# Designing a minibinder for 2'-5' RNA ligase

The target is 2'-5' RNA ligase from Actinomycetes.

Target sequence: MTADAPRTRSHWWPRPGWHPGRDVYTWHITFDDAPELHRLAEQYQTQLRPLSGLNLVPIEWLHLTVQGVGFADEVSDDALHAVTASVQKSVRTLGAFPATFDAPVIFDEAIVLPPTPVEPFQDLLTAIRSGIADALGPDSVQTGPEQARGFRPHVSLAYSSGEHDSAPYRQALDAADAEPATVQISAPALIRQERLLAPEWLYRWTTEARAPLAA

Starting binder sequence: MDELERELIELYKRKNYSDEEIEAFLEEFREMQKFYKELGDDDFDFYSFTPKEILNFFTFGNDF

Predicted structure:
């Protein structure tokens, strides 16, 4: 779908306000019970593991980011409860849906699995953004330069740790003997996450709530 | 230092970022702009966005 980036750059640039010990509330899809996706990720990660310049995402921390809410020290408990209830109400108009993950794509900062079809994820993004805006006000959801290209839902297999040509990564991915994975998308999670730099180089979280879609 | 960078500095100062954090941000801002220009990514140009949009990207961008 999207062409590979010809070169990577590090994902771990100093993102203002993010540091270990400071949590961020975000709406994710998590994959606690997705054995087909776990198998697919492991198949590609096995091929990538010998290569340098990558931090493989542990299976328990696979995720698809939908929409950030804010730093936990700037979102009151009352505000968090309001966002949770509002998003829960908003997404009930959407049905649970299947998503297929198959061929990886090399982004400039990560190697990823994009889902198909994309349209239900766009509907989910719209509903979650509407719920946040209803709870916290219209200015609480902002777009930036990356959003000008459109929403690109994805599950990261690996984050890049530096500038490298992407061709060796593509060769490794093409060598994998992997089959598509299907996952039922049914209950986005409000998570409280931490961005960890050395030595972990990952995101991890606790789950605060879920927003079930209609059955 | 150009006018966009001055506006970004002022915005980050209002949000109580330290001088060290602002300096690190400016270094990353310049490096990222250079990287995408060298890739030929004409659609990704920070100078076509407002300071608030840039702040949101660097703080809460959801691409990854």
């Amino acid at each position: 779908m999207t062409a590979d980036a010809p070169r990577t750059r590090s994902h771990w640039w100093p993102r203002p306000g993010w540091h270990p010990g400071r949590d961020v509330y975000t709406w994710h899809i998590t994959f606690d019970d997705a054995p087909e996706l776990h198998r697919l990720a492991e198949q590609y990660q096995t091929q990538l593991r010998p290569l340098s310049g990558l931090n493989l995402v542990p299976i328990e921390w696979l995720h698809l980011t939908v929409q950030g809410v804010g730093f936990a020290d700037e979102v009151s408990d009352d505000a968090l409860h309001a966002v949770t209830a509002s998003v829960q109400k908003s997404v009930r108009t959407l049905g649970a849906f299947p998503a297929t993950f198959d061929a990886p794509v090399i982004f400039d900062e990560a190697i990823v699995l994009p889902p198909t079809p994309v349209e239900p994820f766009q509907d989910l993004l719209t509903a979650i953004r509407s719920g946040i805006a209803d709870a916290l006000g219209p200015d609480s959801v902002q777009t930036g330069p990356e959003q000008a290209r459109g929403f690109r839902p994805h599950v990261s297999l690996a984050y890049s740790s530096g500038e490298h040509d992407s061709a060796p990564y593509r060769q490794a991915l093409d060598a994998a003997d992997a089959e598509p994975a299907t996952v039922q998308i049914s209950a986005p999670a409000l998570i409280r996450q931490e961005r960890l730099l050395a030595p972990e180089w990952l995101y991890r979280w606790t789950t605060e709530a879920r927003a079930p879609l209609a059955a | 230092m150009d006018e966009l960078e001055r506006e970004l500095i002022e915005l980050y100062k209002r949000k109580n970022y330290s001088d060290e954090e602002i300096e690190a941000f400016l270094e990353e801002f310049r490096e990222m702009q250079k990287f995408y220009k060298e890739l030929g990514d004409d659609d990704f140009d920070f100078y076509s966005f407002t300071p608030k949009e840039i702040l949101n990207f660097f703080t809460f961008g959801n691409d990854f």

All structures and binding effects here are computational predictions, with no experimental measurement behind them.

## The tail and helix 2

Trial 1 changes the binder's phenylalanine 64 to isoleucine, and computed binding is essentially unaltered. This terminal residue leaves the target's His11, Phe107, Glu109 and Ala110 for Arg15, Trp18 and Tyr203, adding backbone hydrogen bonds with target His63 and Tyr159. One resting place seems to compensate for the other. The starting design remains the reference, the best design so far, on which each trial builds.

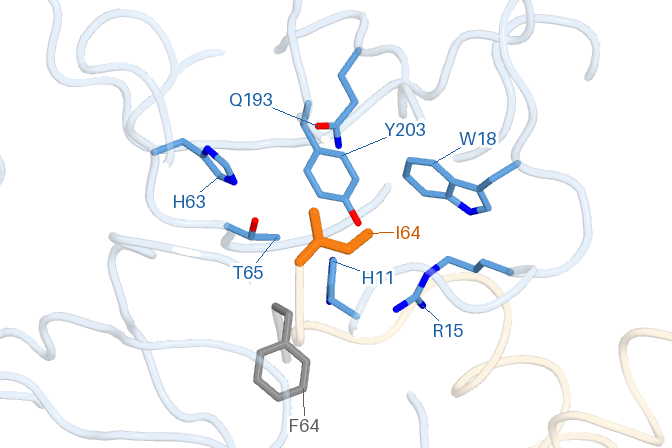
Phenylalanine 64 to isoleucine, with the old side chain gray, the new one orange, and target residues including Arg15, Trp18 and Tyr203 blue. Here and below, any dashes link polar atoms that lie close in one sampled model; the description keeps to bonds found in a majority of the models.

In trial 2, the predicted binding call for phenylalanine 35 to glutamate is a loss. The ring, on helix 2, lies against the target's Thr8, Arg9 and Glu163. Glutamate forms a salt bridge with target Arg152 but sits close to the negative Asp108. The binder shifts, and its Met32 loses target Arg9 and Trp13. Repulsion and lost packing probably outweigh the new bridge.

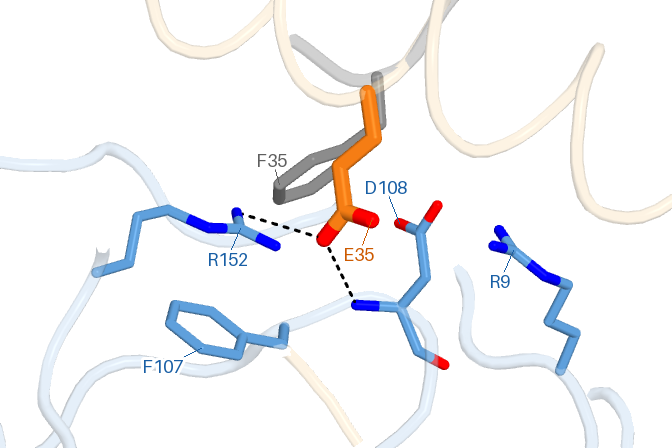
Phenylalanine 35 to glutamate beside target Arg9, Asp108 and Arg152, with the old binder laid onto the new pose.

## Helix 3 and its surroundings

Trial 3 combines methionine 32 to isoleucine, phenylalanine 44 to glutamine, phenylalanine 60 to arginine and asparagine 62 to tyrosine. With these, the binder is expected to hold the target far less firmly. No reliable bound arrangement emerges. In the reference, Met32 touches target Arg9 and Trp13, Phe44 touches Pro145 and Arg149, and Phe60 touches Val24, Gly70 and Phe71. Disturbing these patches together may be too costly, but no single mutation can be blamed.

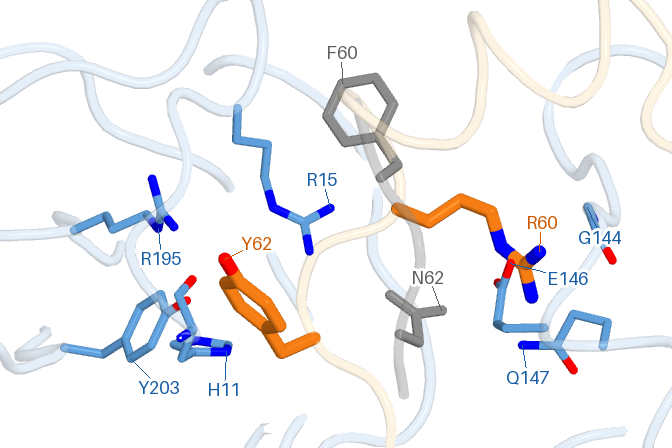
Phenylalanine 60 to arginine and asparagine 62 to tyrosine, laid onto the earlier pose, with target Arg15, Glu146 and Tyr203.

After trial 4's phenylalanine 25 to asparagine, glutamate 28 to tyrosine, phenylalanine 58 to isoleucine and phenylalanine 64 to methionine, the modelled interface is plausibly much less stable. The binder's placement becomes uncertain. Its Phe25 and Phe58 normally cover target Pro16, while its Glu28 pairs with target Arg9. Aromatic rings stack well on proline, so losing them and the salt bridge is a possible cause.

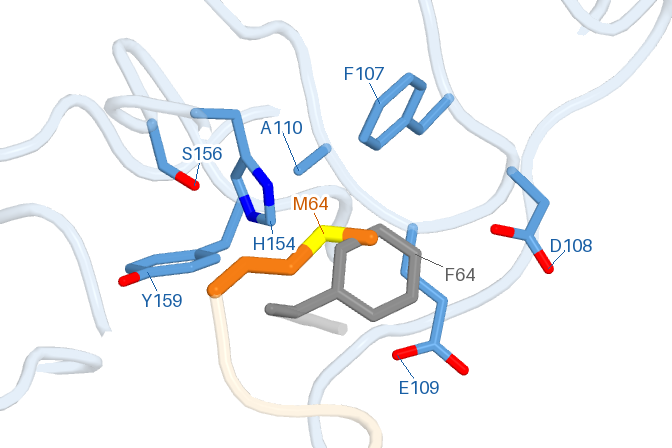
Phenylalanine 64 to methionine, with target Phe107, Glu109 and Tyr159.

By the model's reckoning, trial 5's glutamate 53 to histidine variant is a far weaker binder than the reference. It has no dependable position on the target. Yet Glu53, on helix 3, only grazes the target's Thr143, Gly144 and Pro145, so the contacts do not explain the drop.

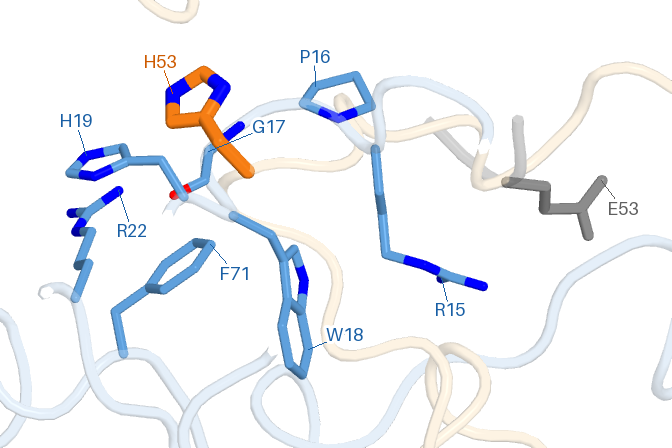
Glutamate 53 to histidine, laid onto the earlier pose, with target Arg15, Trp18 and His19.

Trial 6 makes phenylalanine 35 to glutamate, asparagine 56 to tyrosine, phenylalanine 57 to methionine and glycine 61 to aspartate. Versus the reference, it is predicted to bind far worse, and its docking is unresolved. Glu35 is already unfavorable alone. Replacing binder Asn56, against target Gln142, and binder Phe57, against target Pro145, may add to the cost.

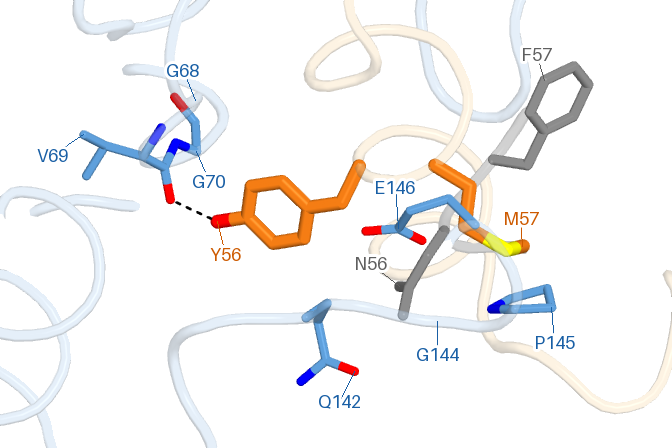
Phenylalanine 57 to methionine and asparagine 56 to tyrosine, with target Gln142, Pro145 and Glu146.

## Helix 2 and the target's N-terminal loop

Computed for trial 7's leucine 39 to glutamine is tighter binding to the target. Leucine only brushes the target's Pro6 and Arg7. Glutamine rests against both and hydrogen bonds to the Arg7 backbone and to target Asp108, although binder Tyr36 loses its own bond to Asp108. A neutral amide, able to donate and accept hydrogen bonds, seems to suit this polar spot. The Gln39 design becomes the reference.

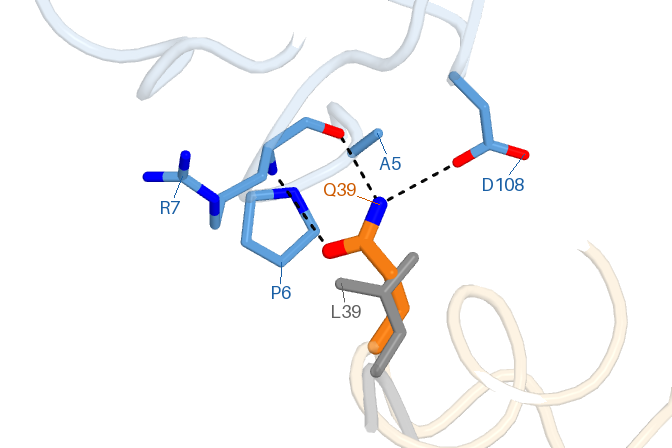
Leucine 39 to glutamine, with target Pro6, Arg7 and Asp108.

In trial 8, the predicted call for phenylalanine 35 to aspartate is a large loss of binding. The ring's packing against target Arg7, Thr8, Arg9, Asp108 and Glu163 disappears, leaving a negative charge near Asp108. Binder Met32 again loses target Arg9 and Trp13. Both acids thus suggest that this site disfavors trading a ring for a carboxylate.

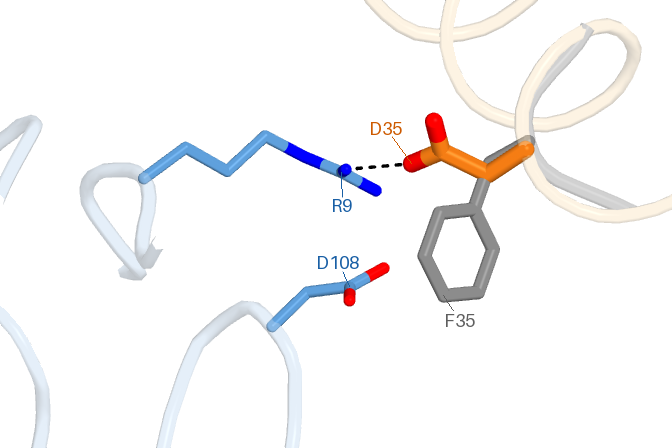
Phenylalanine 35 to aspartate beside target Arg9 and Asp108, with the old binder laid onto the new pose.

With trial 9's methionine 32 to tryptophan, glutamine 39 to phenylalanine, phenylalanine 46 to valine and phenylalanine 64 to tryptophan, the modelled binder holds the target far less firmly. Trp32 keeps target Arg9 but loses Trp13, and Phe39 gives up glutamine's hydrogen bonds. Binder position 46 has no consistent contact either way, while Trp64 still reaches target Arg15 and Tyr203. The helix 2 losses are plausible causes, though neither is isolated.

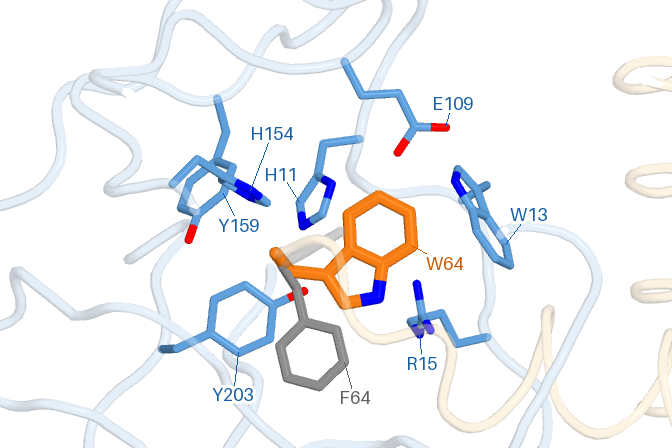
Phenylalanine 64 to tryptophan, with target His11, Arg15 and Tyr203.

## Where helix 3 meets the tail

After asparagine 62 to arginine in trial 10, the predicted interface is about as stable as before. This tail residue trades a hydrogen bond to the backbone of target Val66 for a salt bridge with Asp108. It also approaches the target's positive Arg149 and Arg152, so attraction and repulsion may cancel. Asn62 stays.

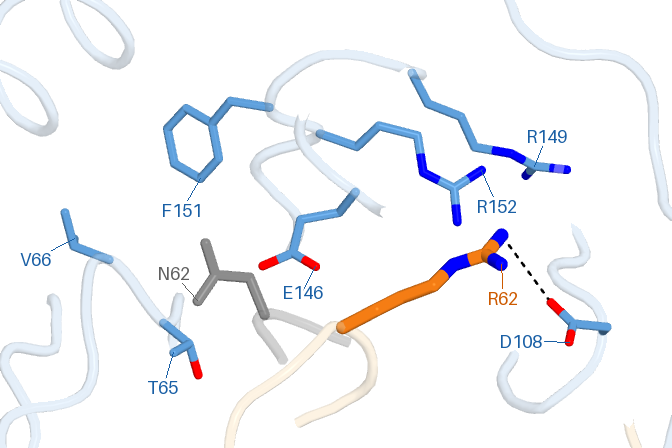
Asparagine 62 to arginine, with target Val66, Asp108, Arg149 and Arg152.

Trial 11 repeats phenylalanine 64 to isoleucine, now alongside Gln39, and the model rates it about as good a binder as the reference. Here Phe64 already lies against the target's Arg15, Trp18 and Tyr203. Isoleucine keeps those partners, with backbone hydrogen bonding moving from target Thr65 to His63 and Tyr159. Either hydrophobic side chain appears to serve, and the reference is unchanged.

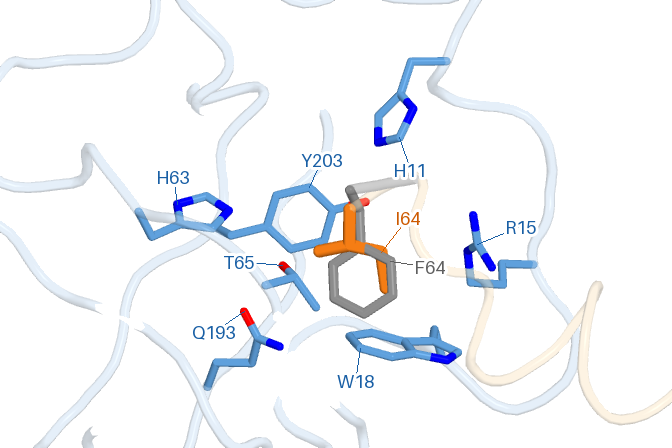
Phenylalanine 64 to isoleucine, with target Arg15, Trp18, His63 and Tyr203.

Versus the reference, trial 12's phenylalanine 60 to valine is expected to bind worse. The ring, on helix 3, spans the target's Trp18, Val24, Gly70, Phe71 and Gln142, whereas valine reaches only Gly68 and Gln142. Valine is nonpolar too, but probably too short to cover this largely hydrophobic patch.

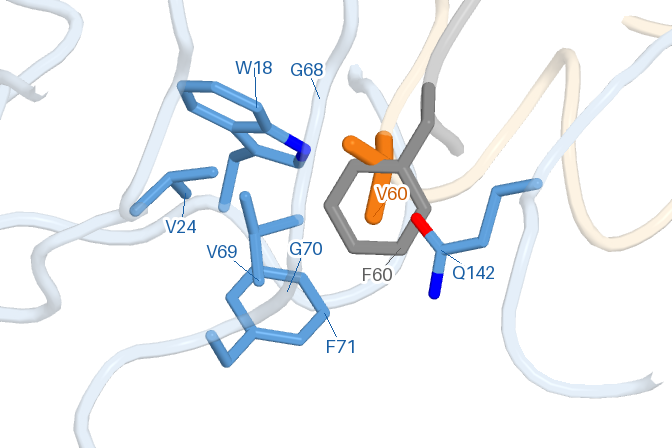
Phenylalanine 60 to valine, with target Trp18, Val24, Phe71 and Gln142.

## Across the helices and loops

Trial 13 combines glutamate 21 to aspartate, phenylalanine 35 to tryptophan, glutamate 53 to aspartate and phenylalanine 64 to isoleucine, and computed binding is tighter. Asp21 hydrogen bonds to target His19, where glutamate has no lasting partner. Asp53 exchanges contact with target Gly144 for a hydrogen bond to Thr143. Trp35 keeps only target Arg9, against which an indole could make a cation–π interaction, and Ile64 behaves as before.

Since Ile64 alone is neutral, the gain probably involves the other mutations, but their shares cannot be separated. Elsewhere, binder Tyr36 regains its bond to target Asp108, binder Asp63 pairs with target Arg15, and binder Gln39 loses its bond to target Arg7. All four mutations enter the reference.

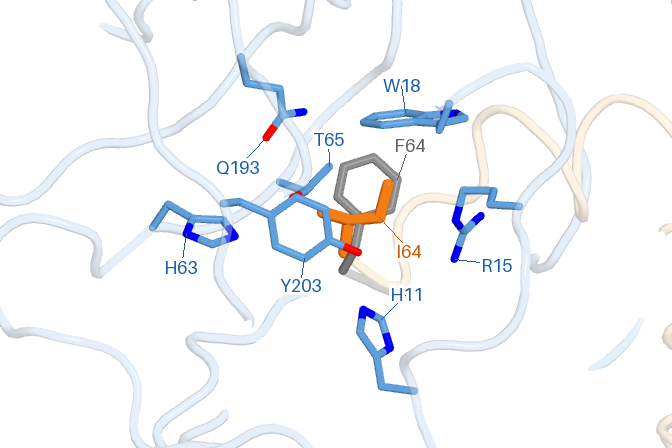
Phenylalanine 64 to isoleucine, with target Arg15, Trp18, Thr65 and Tyr203.

For trial 14's alanine 24 to leucine, lysine 52 to histidine, phenylalanine 57 to serine and aspartate 63 to tyrosine, the binding prediction is a large loss. The variant cannot be placed reliably. In the reference, binder Ala24 and Phe57 touch target Pro14 and Pro145 respectively, Lys52 bonds to the backbone of target Asp139, and Asp63 pairs with target Arg15. Disrupting any of these could contribute.

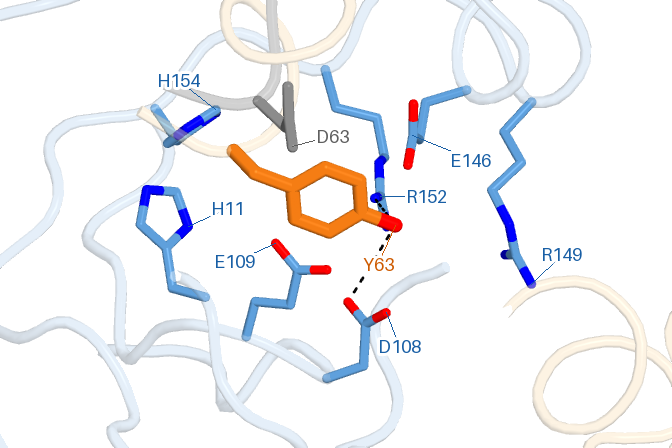
Aspartate 63 to tyrosine, with target Asp108, Glu109 and Arg152.

With trial 15's methionine 32 to histidine, phenylalanine 49 to methionine, aspartate 63 to tyrosine and isoleucine 64 to asparagine, the binder is predicted to hold less firmly. His32 adds a hydrogen bond to target Arg9, and the tail adds backbone bonds with target Thr65 and Ser156. However, Met49 loses target Ala148, Asn64 loses isoleucine's packing, and the salt bridges to target Arg9 and Arg15 disappear. The new hydrogen bonds apparently do not repay these losses.

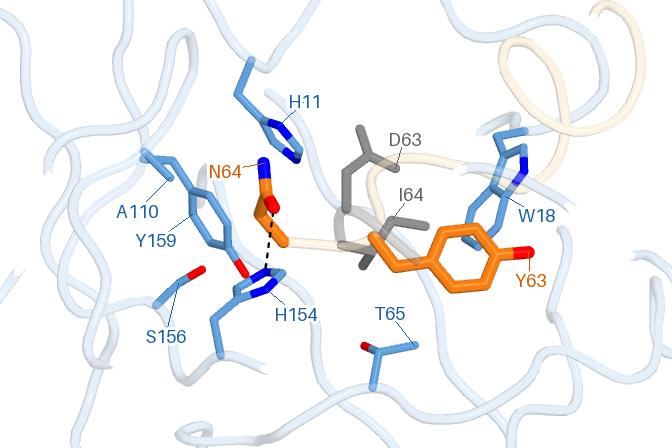
Isoleucine 64 to asparagine and aspartate 63 to tyrosine, with target Trp18, Thr65, Ser156 and Tyr159.

After trial 16's aspartate 21 to glutamine, methionine 32 to glutamate, aspartate 41 to lysine and isoleucine 64 to glutamine, the modelled interface is plausibly far less stable. No trustworthy complex results. Lysine replaces the acid paired with target Arg149, and polar groups replace nonpolar ones against target Trp13 and Trp18. Either change might hurt, but the cause remains uncertain.

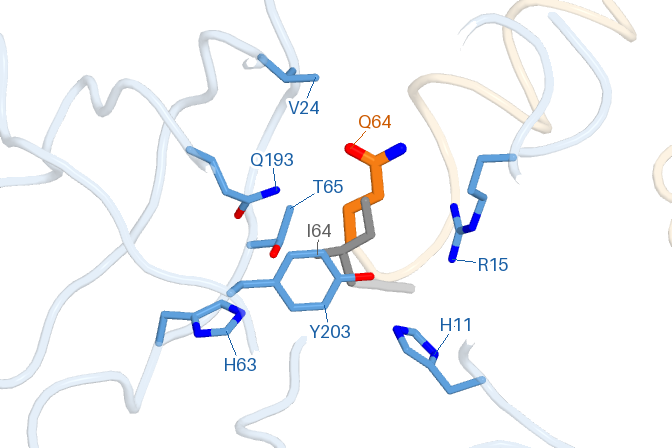
Isoleucine 64 to glutamine, with target Arg15, His63 and Tyr203.

By the model's reckoning, trial 17's isoleucine 64 to tyrosine binds about as well as the reference. Tyrosine keeps the target's Arg15, Trp18 and Tyr203 and adds Thr65 and Gln193, but loses the backbone bond with Tyr159. The extra reach seems to bring no net benefit, so Ile64 stays.

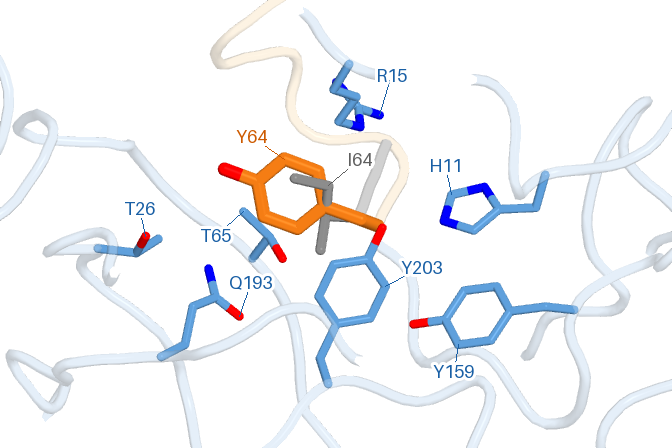
Isoleucine 64 to tyrosine, with target Arg15, Thr65, Gln193 and Tyr203.

## The whole interface

The best predicted design is that of trial 13, carrying Asp21, Trp35, Gln39, Asp53 and Ile64.

Final binder sequence: MDELERELIELYKRKNYSDEDIEAFLEEFREMQKWYKEQGDDDFDFYSFTPKDILNFFTFGNDI

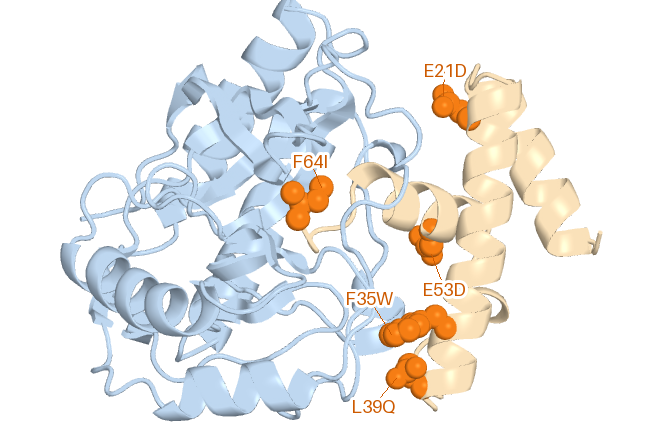
The final complex, with the target pale blue, the binder pale orange and the side chains that differ from the start as orange spheres.

The predictions favor a large hydrophobic ring at binder position 60, against target Val24 and Phe71, and an aromatic residue at 35, against target Arg9. They prefer glutamine to leucine at 39, although its contacts do not persist in the final design. Position 64 accepts phenylalanine, isoleucine or tyrosine about equally.

With less certainty, because the evidence comes from combined mutations, they favor aspartates at 21 and 53, methionine at 32, and phenylalanines at 25, 57 and 58 over the target's prolines. The same caution applies to keeping binder Glu28, Asp41 and Asp63 paired with target Arg9, Arg149 and Arg15.

They disfavor an acid at 35 near target Asp108, shrinking Phe60 to valine, histidine at 53, and stripping several packing contacts or salt bridges at once.